Student: The target is a TetR/AcrR family transcriptional regulator from Actinomycetota, and the binder is a 63-residue miniprotein.

Target sequence: MSAGEHTRAGNAMGRARAGLFAGALSCIARQGVKATSMIEIADEGKIARATLYNHFRSKQELMRALMAEEIARGIAAAESAEDLQGALTSLLNFLATHDALRFIATSEPTVFGRMLAATSDPLWLTTREECHRLFEKFGVSNAMQRDILLRVVISSVIMPVGDADALVASALAKSSRGGATLF

Starting binder sequence: SDRLEAALRELRDILREILRRLSPFFIDIFSYDDITDYFRDMYGLDEDELREIRREAERILRR

Structure prediction before any mutation:
Amino acid sequence: MSAGEHTRAGNAMGRARAGLFAGALSCIARQGVKATSMIEIADEGKIARATLYNHFRSKQELMRALMAEEIARGIAAAESAEDLQGALTSLLNFLATHDALRFIATSEPTVFGRMLAATSDPLWLTTREECHRLFEKFGVSNAMQRDILLRVVISSVIMPVGDADALVASALAKSSRGGATLF
Amino acid sequence: SDRLEAALRELRDILREILRRLSPFFIDIFSYDDITDYFRDMYGLDEDELREIRREAERILRR
Repeated sequence: MSAGEHTRAGNAMGRARAGLFAGALSCIARQGVKATSMIEIADEGKIARATLYNHFRSKQELMRALMAEEIARGIAAAESAEDLQGALTSLLNFLATHDALRFIATSEPTVFGRMLAATSDPLWLTTREECHRLFEKFGVSNAMQRDILLRVVISSVIMPVGDADALVASALAKSSRGGATLF
Repeated sequence: SDRLEAALRELRDILREILRRLSPFFIDIFSYDDITDYFRDMYGLDEDELREIRREAERILRR
């Protein structure tokens, strides 16, 4: 097979996968993840059923891949920021405009709670590691502060951050600002 | 039938992967209709065979 034919086939596979993810996000934003079927996702994404099943055998496989993709997108956008303020704003805006996640959080709260509670899942562990790396890159050297920041970002889906400037200042604070430790 | 036996083997593999992760989220979003649609399309199963698929899935998931 020529290089051109292989490249065209690879691009078609990539477009099919992107179509399935877009279809899933659209369906979930409209009716939630529990009510969304695999066939509806393929229809919404304009992807043939056979192509869908070549990519994913189950809703779980599709959802795992979709969650990984969306997490990577959010982190990549934040990683391109110039400083912590920009990175945090990018993450907060990504979550605030994520219609599918917001639908789950507001209309499928049991599902949302179980997503957050899956702390031993490899997707969560990888997300935590990547976010800690991102925050450390932008000057949050204290691991506890990075974990606090991650929790604030995640919860912002339901509980908006009221003062992002104060959050950034707190995350960057050094122990010398706090003075002597008391018993 | 041979196709039903092959489908049941794949069903058990799919469900084993779901259960191995031990994540309540992935179990909570499970749909029997998604599973039967997959086996209808990929194995050409008839309605009696799809009932067997569903019955086996219910047994494995205790639902």

Every structure and every binding outcome we discuss is a computer model's prediction, not a laboratory measurement.

Student: The first mutant carries D34T + M42F, both in the binder's helix 3. How does it fare?

Tutor: Predicted affinity falls sharply, and the parent sequence stays as it is. In the parent, D34's side chain hydrogen-bonds to the backbone of target M38 and forms a salt bridge with target K59, while M42 packs against target Y53. The model can't place the mutant reliably, so its new contacts can't be read. Threonine has no charge to offer K59, which probably hurts, but the two replacements aren't separated.

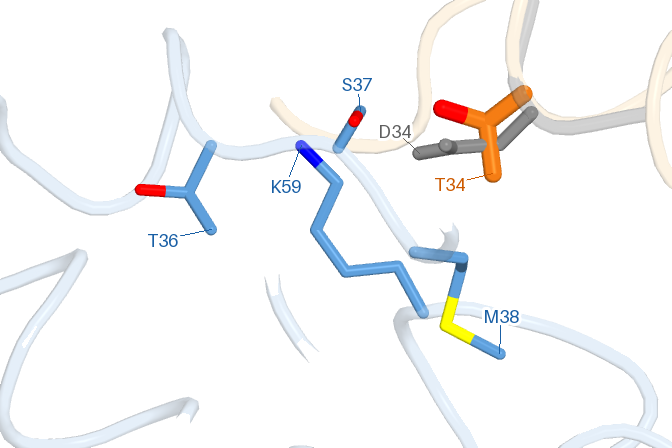
Close-up of D34T laid onto the parent's pose, with the old side chain gray, the new one orange and target residues T36, S37, M38 and K59 blue. Only one of the repeated predictions is pictured each time, with dashes for its possible hydrogen bonds; some don't hold up in repeat predictions, and the text doesn't count them.

Student: Next is D28E + S31D, with position 28 in helix 2 and position 31 in the loop after it.

Tutor: Predicted affinity is essentially unchanged, so neither replacement is kept. D28 starts with a salt bridge to target R114. E28 keeps that bridge, adds one to target K34, and also packs on target T110 and V111. Position 31 only grazes target K59 before and after. The likely reason for so little change is that glutamate preserves aspartate's negative charge.

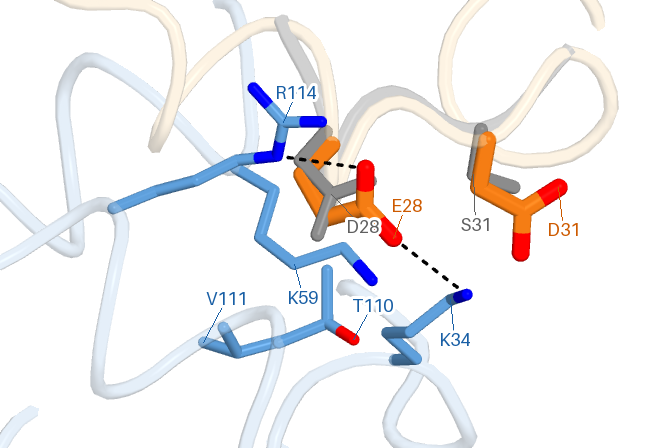
Close-up of D28E and S31D beside target residues K34, K59, T110, V111 and R114.

Student: What about I14V + F26I, one in helix 1 and one in helix 2?

Tutor: This pair is computed to be strongly unfavorable, and the parent sequence stands. There, I14 packs against target R57, and F26 packs on target Q60 and R64 while its backbone hydrogen-bonds to Q60. The mutant has no trustworthy placement. Both new side chains are smaller, so lost packing is a plausible cause, though the pair can't show which replacement matters more.

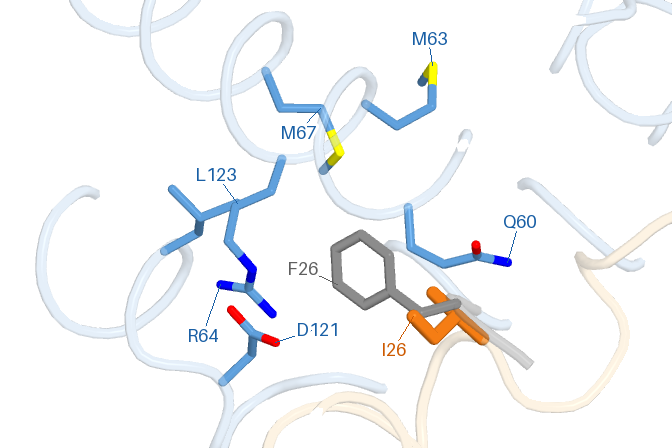
Close-up of F26I laid onto the parent's pose, with target residues Q60, M63, R64, M67, D121 and L123.

Student: Now I18H + D41Y, in helices 1 and 3.

Tutor: The model sees no real difference in binding, and the parent sequence is retained. H18 still packs on target Q60, as I18 does, and gains a hydrogen bond to target S58. At position 41, aspartate's salt bridge with target R49 gives way to tyrosine packing on R49, A50 and Y53. Binder D37 also picks up a salt bridge with R49, which may offset the charge lost at 41.

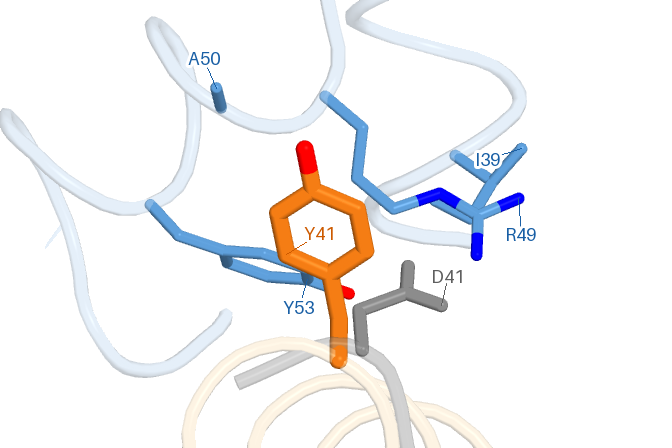
Close-up of D41Y beside target residues I39, R49, A50 and Y53.

Student: Then D13G + F25L, in helix 1 and at the start of helix 2.

Tutor: Predicted affinity drops by a large margin, so the parent sequence is unchanged. Its D13 forms a salt bridge with target R57, and its F25 packs among target M67, V111, R114 and M115. The mutant's pose is too uncertain to read. Glycine has no side chain to pair with R57, and leucine lacks an aromatic ring, so either replacement could contribute.

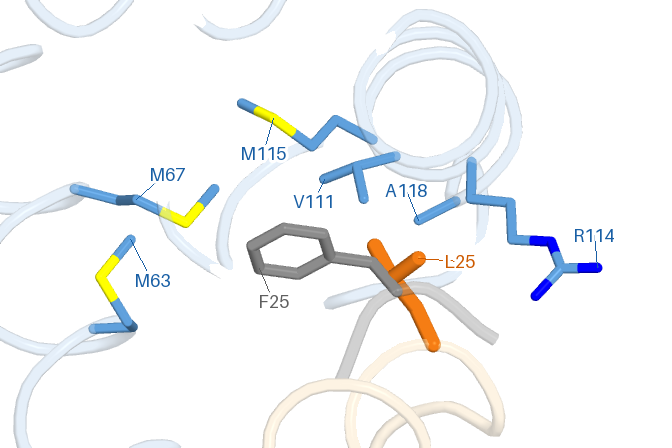
Close-up of F25L laid onto the parent's pose, with target residues M63, M67, V111, R114, M115 and A118.

Student: The next mutant has R9D + F26A, in helices 1 and 2.

Tutor: It is predicted to boost binding, and both replacements enter the parent sequence. Position 9 has no steady target contact with either residue. A26 gives up the phenylalanine's packing on target Q60 and R64 but keeps the backbone hydrogen bond to Q60. Binder R21 also stops packing on R64. The contacts that change are mostly losses, so they don't explain the gain, and the pair leaves the credit unassigned.

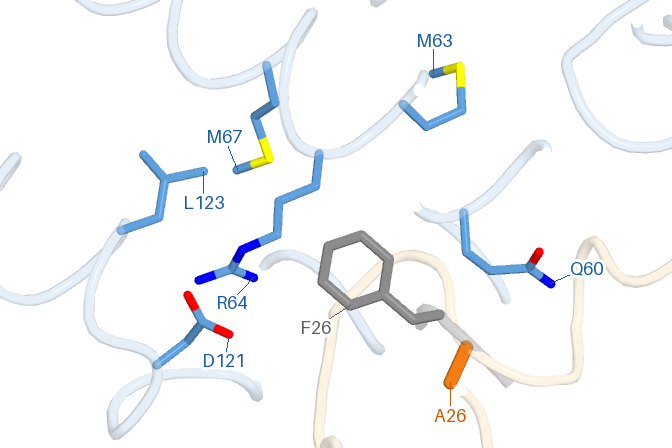
Close-up of F26A beside target residues Q60, M63, R64, M67, D121 and L123.

Student: From that new parent, L22Q alone, in the loop between helices 1 and 2?

Tutor: Predicted affinity rises again, and Q22 is carried forward. With a single replacement, the credit is clear. L22 has only a slight contact with target D121, whereas Q22 lies lightly against A118, S120 and D121. Nearby, binder P24 now packs on D121 and F25 on target R64. A polar side chain probably suits this partly polar patch better than a greasy one.

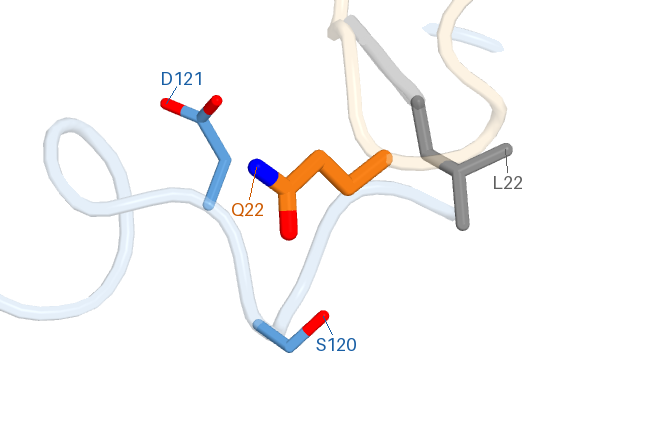
Close-up of L22Q beside target residues S120 and D121.

Student: Now D13E + F25Y, in helix 1 and helix 2.

Tutor: This mutant is predicted to diminish binding, a plain loss, and is set aside. D13's salt bridge with target R57 fades to a glancing contact from E13. F25 packs on target Q60, M63, R64, M67 and M115, while Y25 packs on M67, R114 and M115. P24 also loses its packing on D121. Tyrosine's added polarity may suit the methionines poorly, but the weakened R57 contact could matter as well.

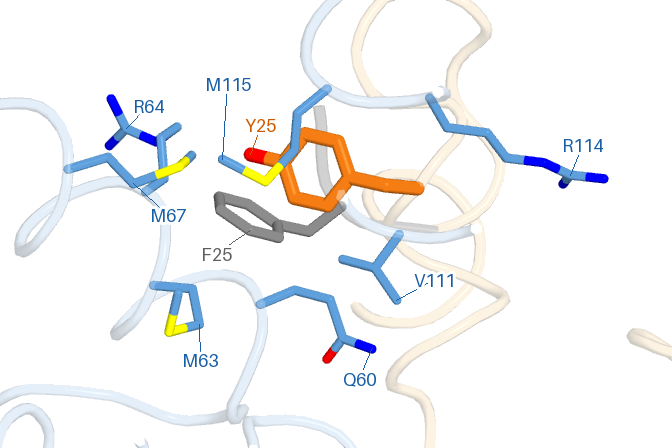
Close-up of F25Y beside target residues Q60, M63, R64, M67, V111, R114 and M115.

Student: Try D28E + S31D again, this time on the updated parent sequence.

Tutor: Once more, binding is computed to be about level, and the parent stays put. Here D28 only lightly meets target K34, T110 and V111, whereas E28 forms salt bridges with K34 and R114. D31 has slight contact with K34 and K59. Around them, P24 gives up A118 and D121 for R114, and F25 trades Q60 for V111 and R114. These losses may cancel the gains.

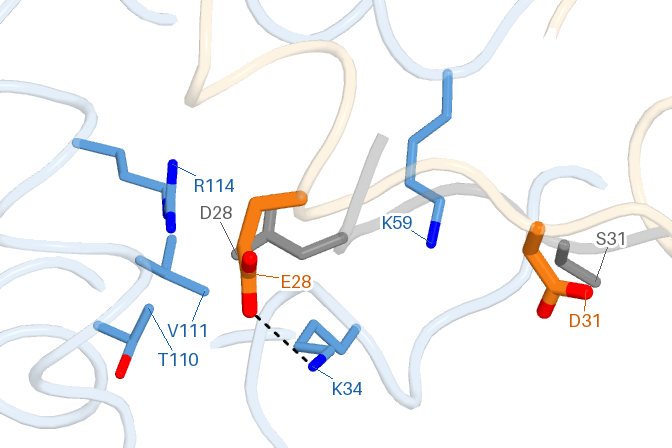
Close-up of D28E and S31D in the updated parent, with target residues K34, K59, T110, V111 and R114.

Student: How about E10R + I27V, in helices 1 and 2?

Tutor: It is computed to be heavily unfavorable, so E10 and I27 remain. E10 forms a salt bridge with target R57. R10 still packs there but sets positive charge against positive charge, and binder D13 loses its own salt bridge with R57. I27's slight contact with target Q60 also disappears. Charge repulsion at R57 is the likeliest cause, though I27V isn't tested separately.

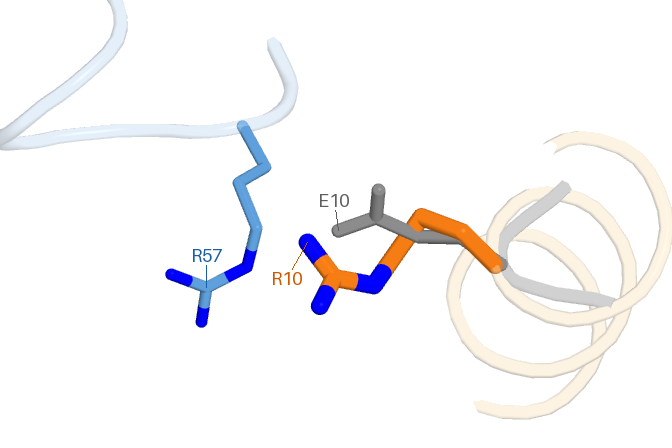
Close-up of E10R beside target residue R57.

Student: Next, Q22G + F25Y, in the loop and in helix 2.

Tutor: Predicted affinity falls steeply, and the parent sequence is kept. Its Q22 lies lightly along target A118, S120 and D121, and its F25 packs among Q60, M63, R64, M67 and M115. The model gives no dependable position for the mutant. Glycine removes Q22's side chain altogether, and tyrosine makes position 25 more polar; either change, or both, may be to blame.

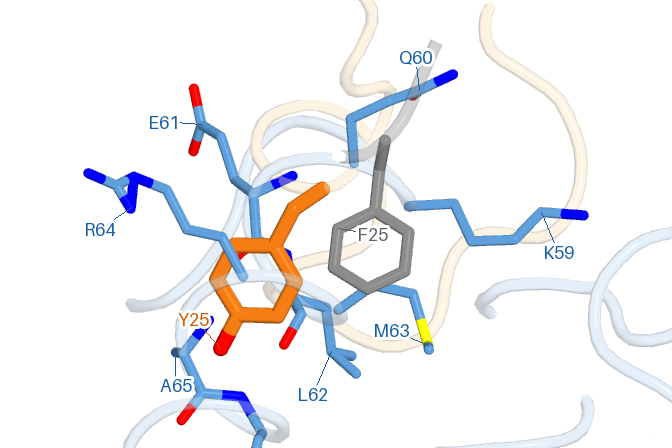
Close-up of F25Y laid onto the parent's pose, with target residues from K59 to L66.

Student: I14V + D34Y, in helices 1 and 3?

Tutor: Another large predicted loss, with nothing carried forward. I14 packs on target R57, while D34 packs on target S37 and M38 and hydrogen-bonds through its side chain to M38's backbone. The mutant's placement can't be trusted. Tyrosine is far bulkier than aspartate and carries no negative charge, so it is probably a poor substitute, but I14V may add to the damage.

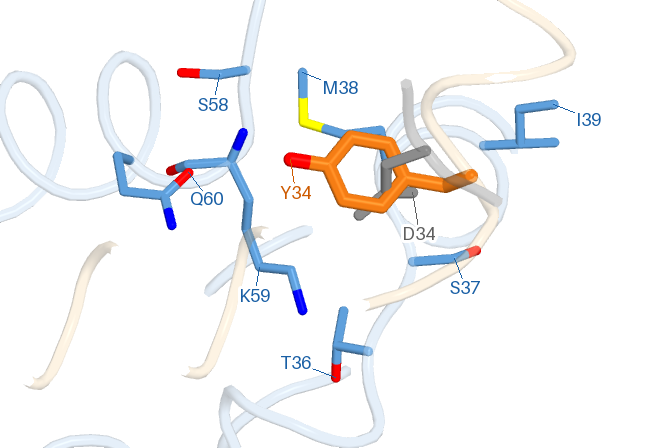
Close-up of D34Y laid onto the parent's pose, with target residues T36, S37, M38, I39, S58, K59 and Q60.

Student: And R21K + D34H, in the loop and helix 3?

Tutor: Binding is predicted to weaken greatly, so the parent sequence holds. R21 has no steady contact with the target, and lysine keeps its positive charge. D34 is the one engaged, with S37 and M38. Losing aspartate's negative charge is therefore the more likely problem, though only an inference, since the mutant's own pose is unreliable.

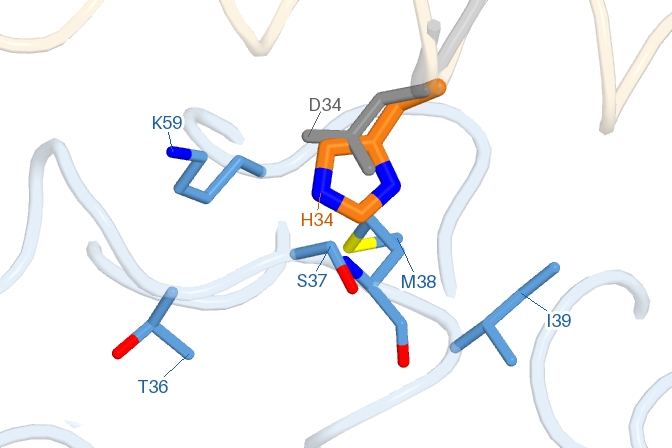
Close-up of D34H laid onto the parent's pose, with target residues T36, S37, M38, I39 and K59.

Student: What happens with F25Q + D34Q, in helices 2 and 3?

Tutor: Predicted affinity collapses, and both original residues stay. F25 sits among target methionines M63, M67 and M115, along with Q60 and R64, and D34 holds M38's backbone. No firm pose emerges for the mutant. Glutamine is polar where F25 is greasy, and neutral where D34 is charged, so both replacements look costly, in unknown proportion.

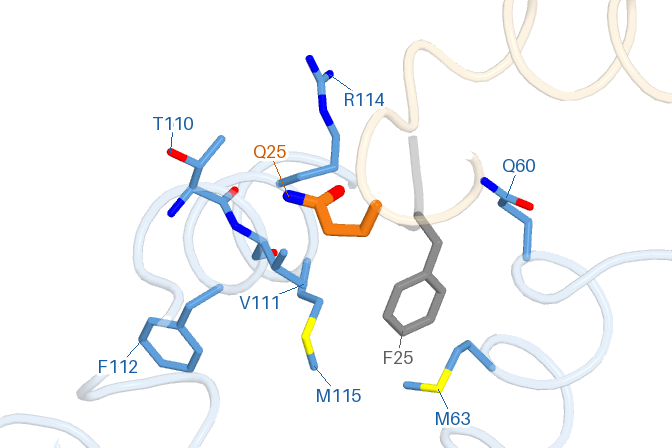
Close-up of F25Q laid onto the parent's pose, with target residues Q60, M63, T110, V111, F112, R114 and M115.

Student: Now E17K + F25W, in helices 1 and 2.

Tutor: This one is computed to be favorable, and both replacements join the parent sequence. W25 packs on target M63, M67, R114 and M115. Binder S23 gains hydrogen bonds to target R64 and D121, and D34 gains a salt bridge with K59, while P24 loses its packing on D121. K17 brings a positive charge near R57, which is unlikely to help by itself. Tryptophan's large aromatic surface is the likelier source of the gain, but the pair doesn't prove it.

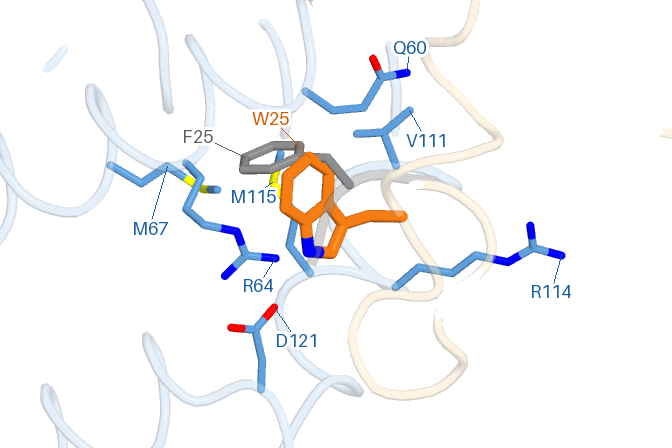
Close-up of F25W beside target residues Q60, R64, M67, V111, R114, M115 and D121.

Student: On that parent, E10Q + I29L, in helices 1 and 2?

Tutor: Predicted affinity falls, clearly but not drastically, and the mutant is dropped. Q10 keeps a hydrogen bond and packing with target R57 but loses E10's salt bridge. L29 still packs on V33, Q60, M63 and V111, yet the backbone hydrogen bond to K59 is gone, as is D34's salt bridge with K59. The missing charge at position 10 probably contributes, alongside the losses around K59.

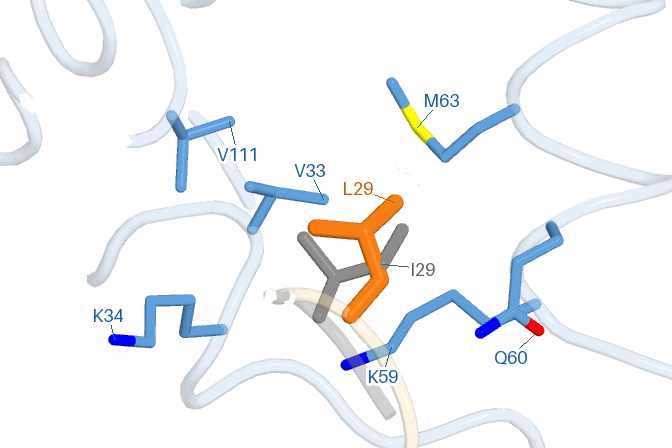
Close-up of I29L beside target residues V33, K34, K59, Q60, M63 and V111.

Student: So which sequence is the overall best?

Tutor: It is the parent sequence from before that last mutant, carrying R9D, E17K, L22Q, F25W and F26A. Its predicted binding is far better than the starting design's, and the model is confident in its interface.

Best binder sequence: SDRLEAALDELRDILRKILRRQSPWAIDIFSYDDITDYFRDMYGLDEDELREIRREAERILRR

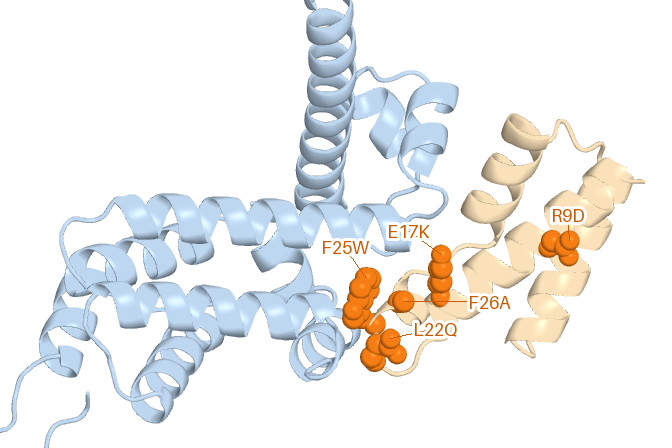
The whole complex, with the target pale blue, the binder pale orange and the side chains that differ from the start shown as orange spheres.

Student: What, then, does this target want from a binder?

Tutor: The predictions favor negative charge facing target R57, from E10 and D13. Reversing or neutralizing position 10, or changing 13 to glycine or glutamate, goes with losses, though always alongside another replacement. I14 packs on the same arginine, and both mutants with valine there fare badly.

Position 25 favors a large, mostly nonpolar aromatic for the pocket around M63, M67, R114 and M115. Tryptophan appears in a gain; leucine, tyrosine and glutamine appear only in losses. Next to it, alanine is tolerated at 26, where the backbone makes the hydrogen bond to Q60.

Position 34 favors aspartate, which reaches M38's backbone and K59. Threonine, tyrosine, histidine and glutamine all accompany large losses, each with a partner. I29 is best left alone on present evidence, with K59 and M63 among its neighbors.

Position 22 favors a polar side chain near S120 and D121, the one lesson here that rests on a replacement tested alone. Positions 18, 28, 31 and 41 look more forgiving, at least for the replacements tried. Above all, avoid positive charge at position 10, small or polar substitutes at 25, and the loss of aspartate at 34.